Designing a minibinder against a Burkholderiales heavy metal resistance protein

The target is a heavy metal resistance protein from Burkholderiales, or possibly one domain of it.

Target sequence: MHPSILFTALLSGPILVTAPSAALAQHAAHHPSVAPERATPYAGMQGRDIKALSPQQVADLREGKGMSLALAAELNGFPGPSHVLELADALGLSAEQRARTQQLLEQMKAQARTLGAEVIAAEGRLDALFKEHRVSRDNLLAATLQVANAQGQLRAAHLEYHLSMSELLTARQIAVYNQLRGY

Starting binder: MPIELTPEEERQARAVARYIVRAVREGRGSPRQRVLSEAARRLLARDDDGDDDDPDRREDLSQIFRWITED

Here is the predicted structure of the unmutated complex.
């Protein structure tokens, strides 16, 4: 196999470290990183099952990962359950607050997994309209709105737990949280 | 001037000190945390020496606790 063919096929990718195996025992380990300019963005991505979602994005959605969905809460003074639990001693959480925070974290993860699957399904349906050449102006609008609604519900679920968390913490605990996080 | 801390407040200040030292060591400490890191390190180093009446220990605890209670 010849990576140079794949390099050609991967012109959209960063030009890999130009190089090595073959002849390059003599190569100068000297490799410019490179690829400041790519001629074909997106090349290679056509092999995805759902073209708009990377394999990592699909995995994160299935696992209920945060995916930066709650930054509007986190960075404006509404802490989330995960980091609050990590800082439980520094925040002086009571036993009751710790237990409730753990419960909120588990509920958030379960709900995020369910809604993440719905995002994947909605994106899959949109992708299928194009893949199968069934798209029309009417069904395009309907499918894109379904994706937006699924994405909105997932983001709202993450943000909602930051709201619940802020109701559980005292104003002083929230202030300490922000100082510790550097906000 | 040292503050008298309850055992709970002292435990909290120690947890904050551990967090500050870790954050600064990992290169993510805020400017205020970097200023406090010497007090935090001194406090944690004295944990093995166990002298609760050490004035320097009480001052380091107070410095950290004042920070987490100021606006």
């Amino acid at each position: 196999m010849h990576p140079s063919i794949l390099f050609t096929a991967l012109l959209s990718g960063p030009i890999l470290v130009t190089a090595p195996s073959a002849a390059l025992a003599q190569h100068a380990a000297h490799h410019p990183s490179v690829a400041p300019e790519r001629a074909t963005p997106y090349a290679g991505m056509q092999g995805r099952d759902i073209k708009a979602l990377s394999p990592q994005q699909v995995a994160d959605l299935r696992e209920g990962k945060g995916m930066s969905l709650a930054l509007a809460a986190e960075l404006n003074g509404f802490p989330g359950p995960s980091h609050v639990l990590e800082l439980a001693d520094a925040l002086g959480l009571s036993a009751e607050q710790r237990a409730r925070t753990q419960q909120l974290l588990e509920q958030m993860k379960a709900q995020a997994r369910t809604l993440g699957a719905e995002v994947i399904a909605a994106e899959g349906r949109l992708d299928a309209l194009f893949k199968e050449h069934r798209v029309s102006r009417d069904n395009l609008l309907a499918a894109t709105l379904q994706v937006a609604n699924a994405q909105g519900q997932l983001r709202a679920a993450h943000l909602e737990y930051h709201l619940s968390m802020s109701e559980l913490l005292t104003a002083r605990q929230i202030a300490v949280y922000n100082q510790l996080r550097g906000y | 001037m040292p503050i008298e801390l309850t055992p709970e407040e002292e435990r909290q200040a120690r947890a904050v000190a551990r967090y500050i030292v870790r954050a600064v060591r990992e290169g993510r400490g805020s400017p205020r945390q970097r200023v406090l890191s010497e007090a935090a390190r001194r406090l944690l180093a004295r944990d093995d020496d166990g002298d609760d009446d050490d004035p320097d220990r009480r001052e380091d605890l107070s410095q950290i606790f004042r920070w987490i209670t100021e606006d």

Every structure and binding outcome here comes from computation rather than experiment.

The first variant puts lysine in place of the binder's Arg22, and is predicted to be a comparable hit to the starting design. Neither side chain makes steady contact with the target, and the positive charge is preserved, so the tie makes sense. Arginine stays.

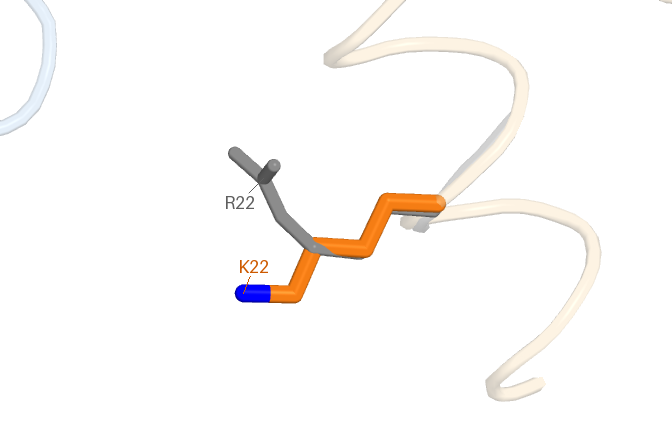
Lysine in place of Arg22, with the old side chain gray and the new one orange; target residues, blue in the close-ups, are too distant to appear here. The close-ups each come from a single predicted structure, whose polar contacts are dashed; the discussion ignores those that don't recur across predictions.

The binder with arginine in place of Phe65 underperforms the starting design in the prediction. Neither residue holds a target contact, but the binder's Trp67 loses its backbone hydrogen bond to target Gln179, and its Ile68 leaves target Val176. Trading an aromatic ring for a charge may unsettle the third helix, which carries both.

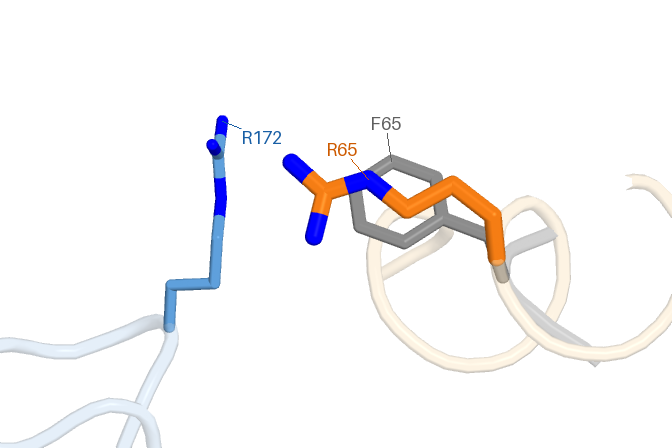
Arginine in place of Phe65, with target Arg172.

With valine in place of Asp71, the computed outcome is positive for binding. The aspartate at the binder's tip had no stable contact. Valine nestles against target Ala175, Val176 and Gln179, and its backbone hydrogen-bonds to Arg172. A small hydrophobic group plausibly suits this largely nonpolar patch better than a carboxylate. The gain comes despite the binder's Gln33, Trp67 and Ile68 each giving up an interaction, and this becomes the best design so far.

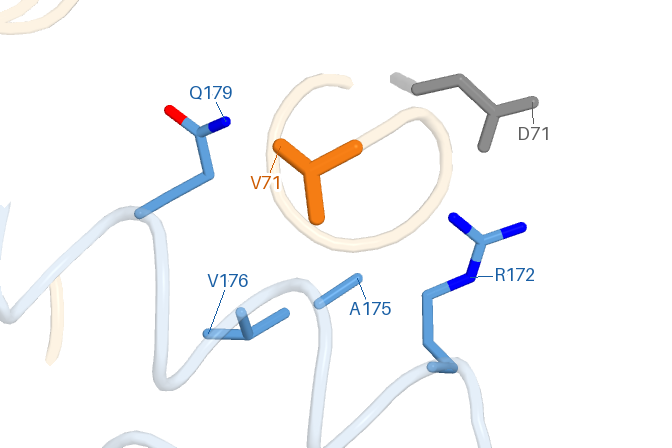
Valine in place of Asp71, with target Arg172, Ala175, Val176 and Gln179.

Against the target, the variant with serine in place of Thr69 is predicted to perform worse than the best design so far. Both residues hydrogen-bond to target Arg172 through their backbone. The binder's Gln12 slips off target Gly92, while its Gln33 and Ile68 regain contacts, so the interface offers no clear explanation.

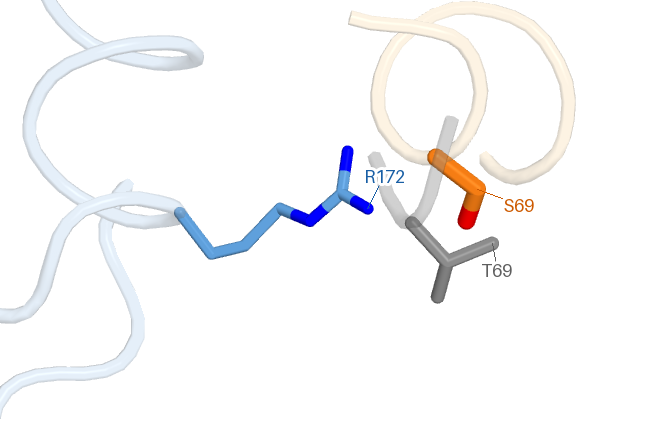
Serine in place of Thr69, with target Arg172.

Histidine in place of Gln12, leucine in place of Tyr19 and histidine in place of Gln33 together give a far weaker predicted hit, with no reliable docking position. Gln12 lay against target Ala90 and Gly92, Tyr19 against Leu87 and Leu180, and Gln33 reached Gln179. They hydrogen-bonded to the backbone of target Ala90, Leu180 and Gln179, respectively. With all of them changed, the blame can't be assigned.

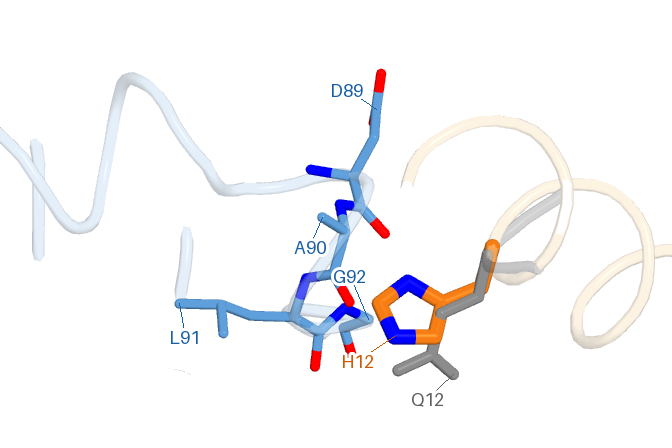
Histidine in place of Gln12, overlaid on the earlier pose, with target Asp89, Ala90, Leu91 and Gly92.

The binder with aspartate in place of Tyr19 is expected to underperform the best design so far by a wide margin, and its placement becomes uncertain. A short, charged side chain probably can't cover target Leu87 and Leu180 as the ring does, or reach the same backbone hydrogen bond.

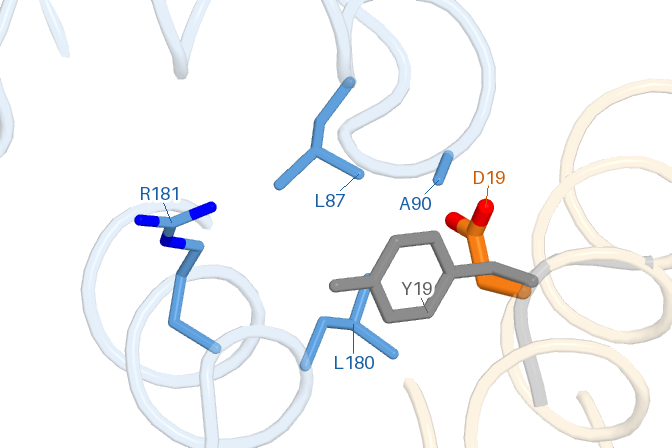
Aspartate in place of Tyr19, overlaid on the earlier pose, with target Leu87, Ala90, Leu180 and Arg181.

For histidine in place of Gln12, lysine in place of Gln33 and leucine in place of Ile68, the computed outcome is strongly negative, with no dependable binding mode. Ile68 only grazed target Arg172 and Val176, whereas both glutamines bonded to target backbone. That makes the glutamines the likelier suspects, though this variant can't separate them.

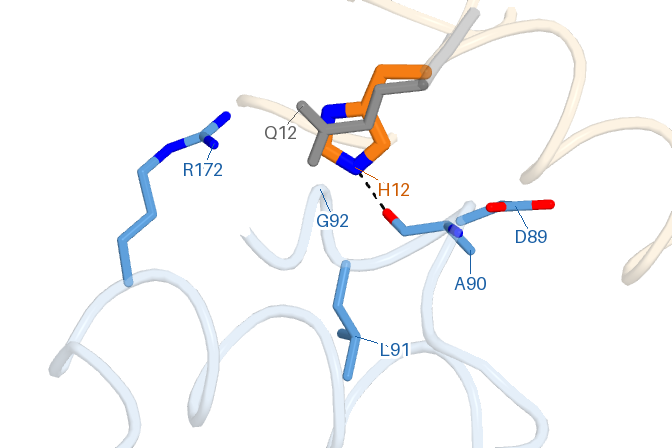
Histidine in place of Gln12, with target Asp89, Ala90, Leu91, Gly92 and Arg172.

The variant with glycine in place of Tyr19 is predicted to perform far worse, and finds no convincing fit. Glycine leaves no side chain to meet target Leu87 and Leu180, and it may also loosen the binder's first helix.

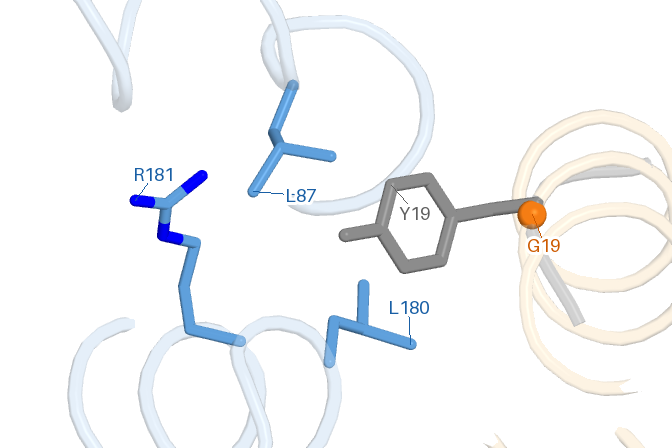
Glycine in place of Tyr19, overlaid on the earlier pose, with target Leu87, Leu180 and Arg181.

Histidine in place of Gln12, now alone, makes a far weaker predicted hit with no settled orientation. This substitution is therefore enough to cause a collapse like those of the combinations containing it. Glutamine's flexible amide reaches the backbone of target Ala90, and a rigid imidazole probably can't copy that geometry.

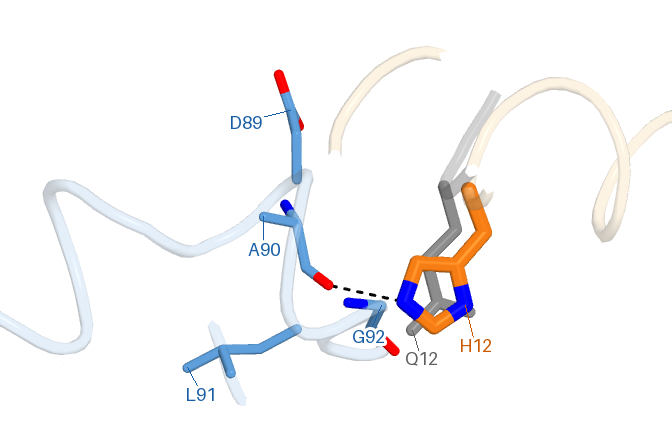
Histidine in place of Gln12, with target Asp89, Ala90, Leu91 and Gly92.

The binder with phenylalanine in place of Gln12 falls far short of the best design so far in predicted binding, and can't be placed reliably. Its side chain has no way to hydrogen-bond to target Ala90, and the ring may be too bulky beside Gly92.

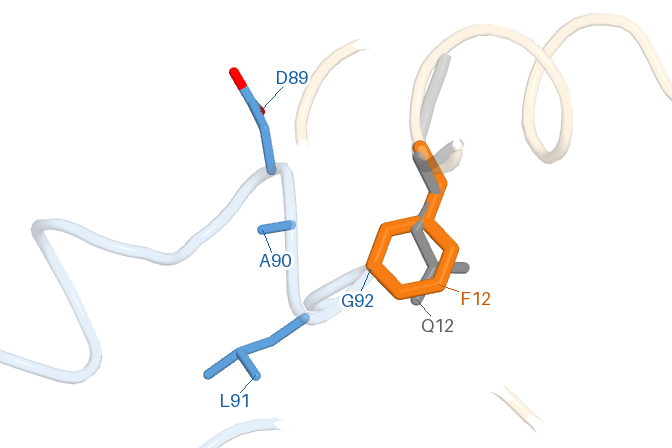
Phenylalanine in place of Gln12, overlaid on the earlier pose, with target Asp89, Ala90, Leu91 and Gly92.

With tryptophan in place of Val71, the computed outcome is negative for binding. Tryptophan keeps contact with target Ala175 but loses Val176, Gln179 and the backbone bond to Arg172. Hydrogen bonds gained by the binder's Gln33 and Trp67 don't compensate. The indole seems too large to sit where valine does.

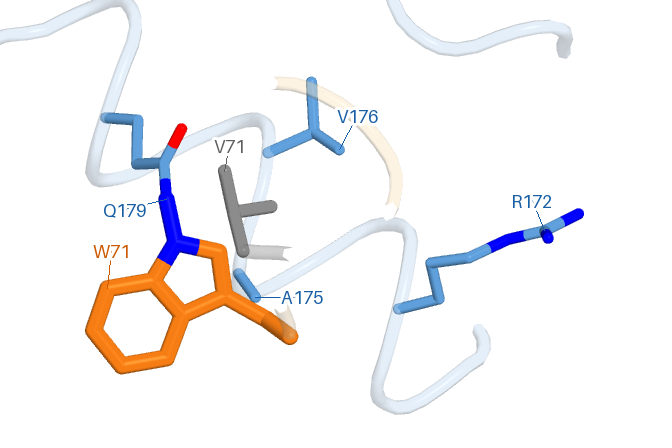
Tryptophan in place of Val71, with target Arg172, Ala175, Val176 and Gln179.

The variant with phenylalanine in place of Tyr19 is modelled as performing far worse, with no trustworthy arrangement on the target. The ring survives and only the hydroxyl goes. That suggests tyrosine's hydrogen bond to the backbone of target Leu180 matters, and hydrophobic contact alone isn't enough.

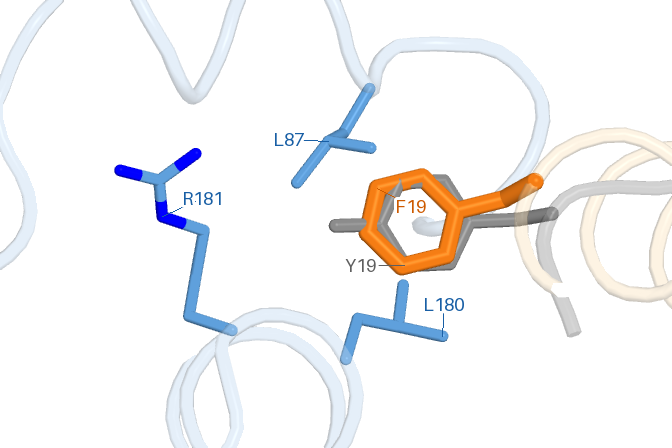
Phenylalanine in place of Tyr19, with target Leu87, Leu180 and Arg181.

Glutamine in place of Trp67 yields a weaker predicted hit than the best design so far. Tryptophan rested against target Gln179 and Leu180, and glutamine trades that for a hydrogen bond to Gln179. The binder's Gln33 switches its bond from target Gln179 to Leu180, and its Gln12 and Thr69 lose contacts. Aromatic surface seems more useful here than an amide.

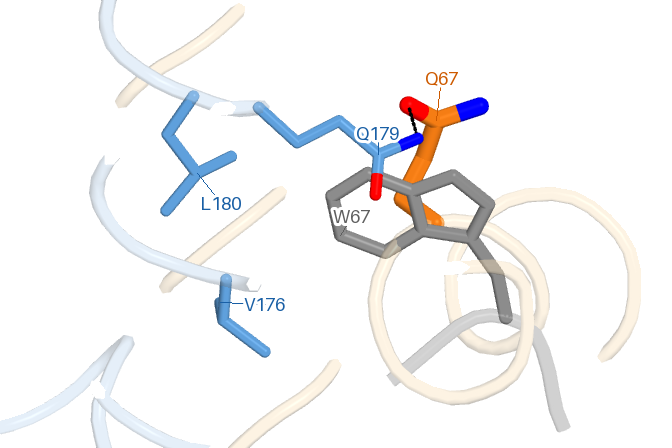
Glutamine in place of Trp67, with target Val176, Gln179 and Leu180.

The binder with asparagine in place of Tyr19, arginine in place of Gln33 and leucine in place of Val71 is predicted to underperform the best design so far. Asn19 touches target Leu180 but loses Leu87 and the hydrogen bond. Arg33 keeps the bond to target Gln179, and Leu71 keeps valine's packing without the bond to Arg172. The binder's Trp67 leaves target Leu180, while its Arg28 newly bonds to the backbone of Leu180 and Arg181. That may be why this variant stays docked without the tyrosine.

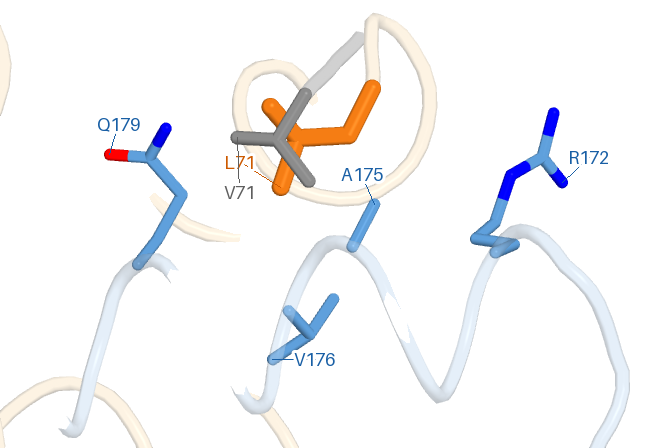
Leucine in place of Val71, with target Arg172, Ala175, Val176 and Gln179.

With valine in place of Gln12, threonine in place of Tyr19 and glutamine in place of Thr69, the computed outcome is heavily negative and the docking unresolved. Short, branched residues at 12 and 19 presumably miss the backbone of target Ala90 and Leu180. Thr69 bonded to target Arg172 through its backbone, and the effect of replacing it can't be separated out.

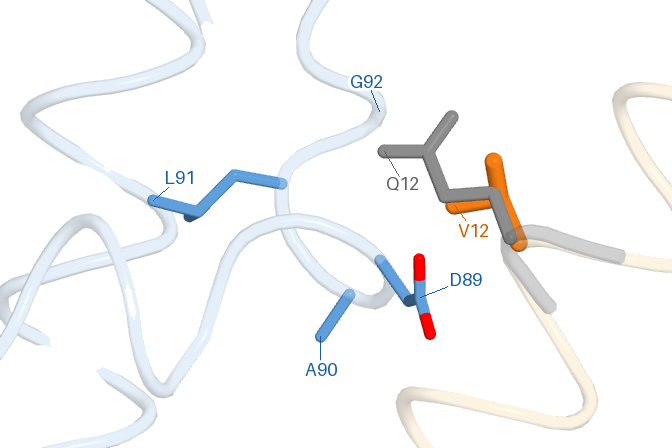
Valine in place of Gln12, with target Asp89, Ala90, Leu91 and Gly92.

Against the target, the variant with tyrosine in place of Trp67 is predicted to perform better, and becomes the best design so far. Tyrosine gives up target Leu180 but stays against Gln179, adding hydrogen bonds that involve its own backbone and that of Gln179. The binder's Arg32 also bonds to that residue, Gln33 shifts to target Leu180, and Ile68 regains target Val176, though Gln12 leaves target Gly92. A smaller polar ring may let the neighbors settle closer.

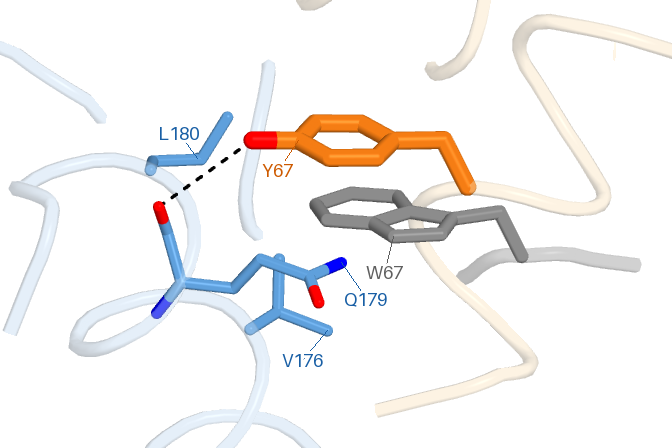
Tyrosine in place of Trp67, with target Val176, Gln179 and Leu180.

Arginine in place of Tyr19 gives a far weaker predicted hit, without a credible bound position. Arginine is long and can donate hydrogen bonds, but its charged, flexible chain is probably a poor stand-in for a ring against target Leu87 and Leu180.

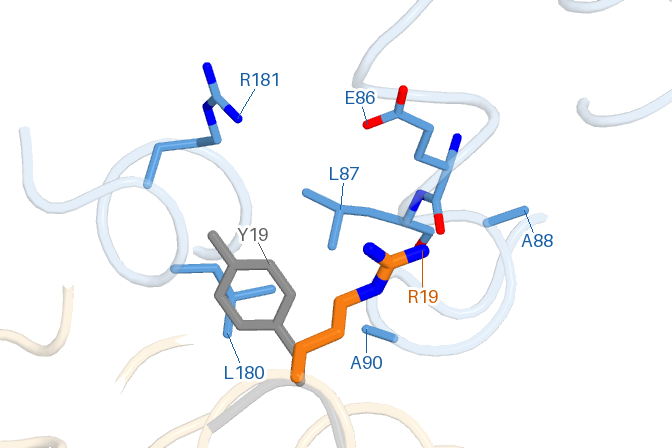
Arginine in place of Tyr19, overlaid on the earlier pose, with target residues including Leu87, Leu180 and Arg181.

The binder with lysine in place of Arg22, threonine in place of Ser30 and serine in place of Thr69 is predicted to outbind the best design so far, and all three substitutions are kept. Lys22 still has no steady contact, and Thr30 brushes target Gly182 where serine had none. Ser69 only skims target Arg172, losing the backbone bond, and the binder's Arg32 loses its bond to target Gln179. These contacts don't explain the gain. On earlier designs Lys22 was neutral and Ser69 unfavorable, but Thr30 was never tried alone, so the credit stays with the combination.

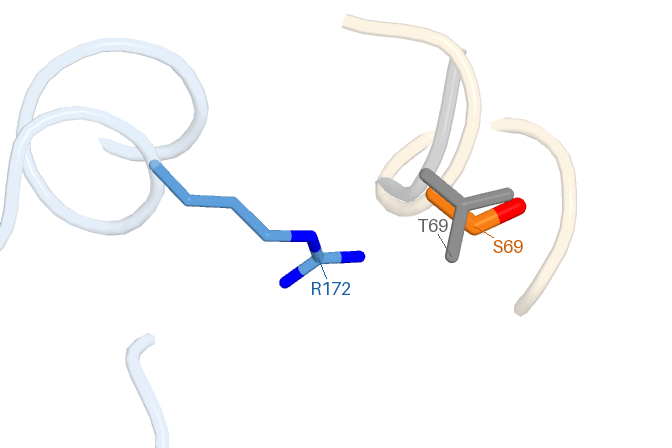
Serine in place of Thr69, with target Arg172.

That last variant is the best overall. It carries Lys22, Thr30, Tyr67, Ser69 and Val71, has a confidently modelled interface, and is predicted to bind far better than the starting design.

Final binder: MPIELTPEEERQARAVARYIVKAVREGRGTPRQRVLSEAARRLLARDDDGDDDDPDRREDLSQIFRYISEV

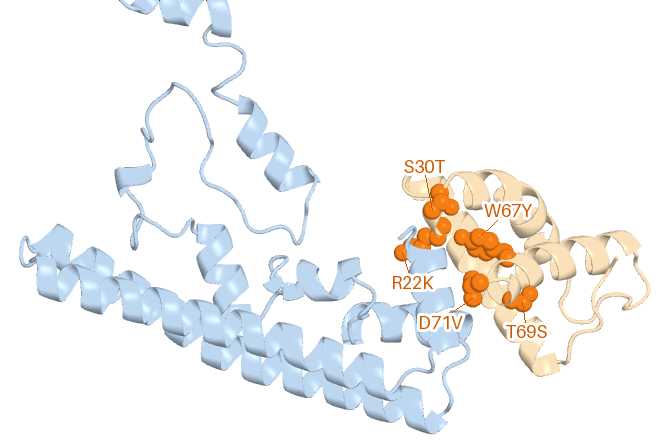
The final complex, with the target pale blue, the binder pale orange and the side chains that differ from the start as orange spheres.

The predictions favor a binder that combines nonpolar packing with hydrogen bonds to this target's backbone. On the binder's first helix, keep glutamine at 12 for target Ala90 and tyrosine at 19 for target Leu87 and Leu180, with Ala15 and Val16 filling in around target Ala90. Gln33 adds a bond to the backbone of target Leu180, though it was never changed alone. At 67, tyrosine is favored over tryptophan, and both over glutamine, for contact with target Gln179. Ile68 covers target Val176, and position 71 wants a compact hydrophobic residue such as valine against target Ala175, Val176 and Gln179.

The predictions argue against rings at 12, any of the tested replacements at 19 (even phenylalanine), aspartate or tryptophan at 71, and arginine at 65, even though that position makes no steady contact with the target.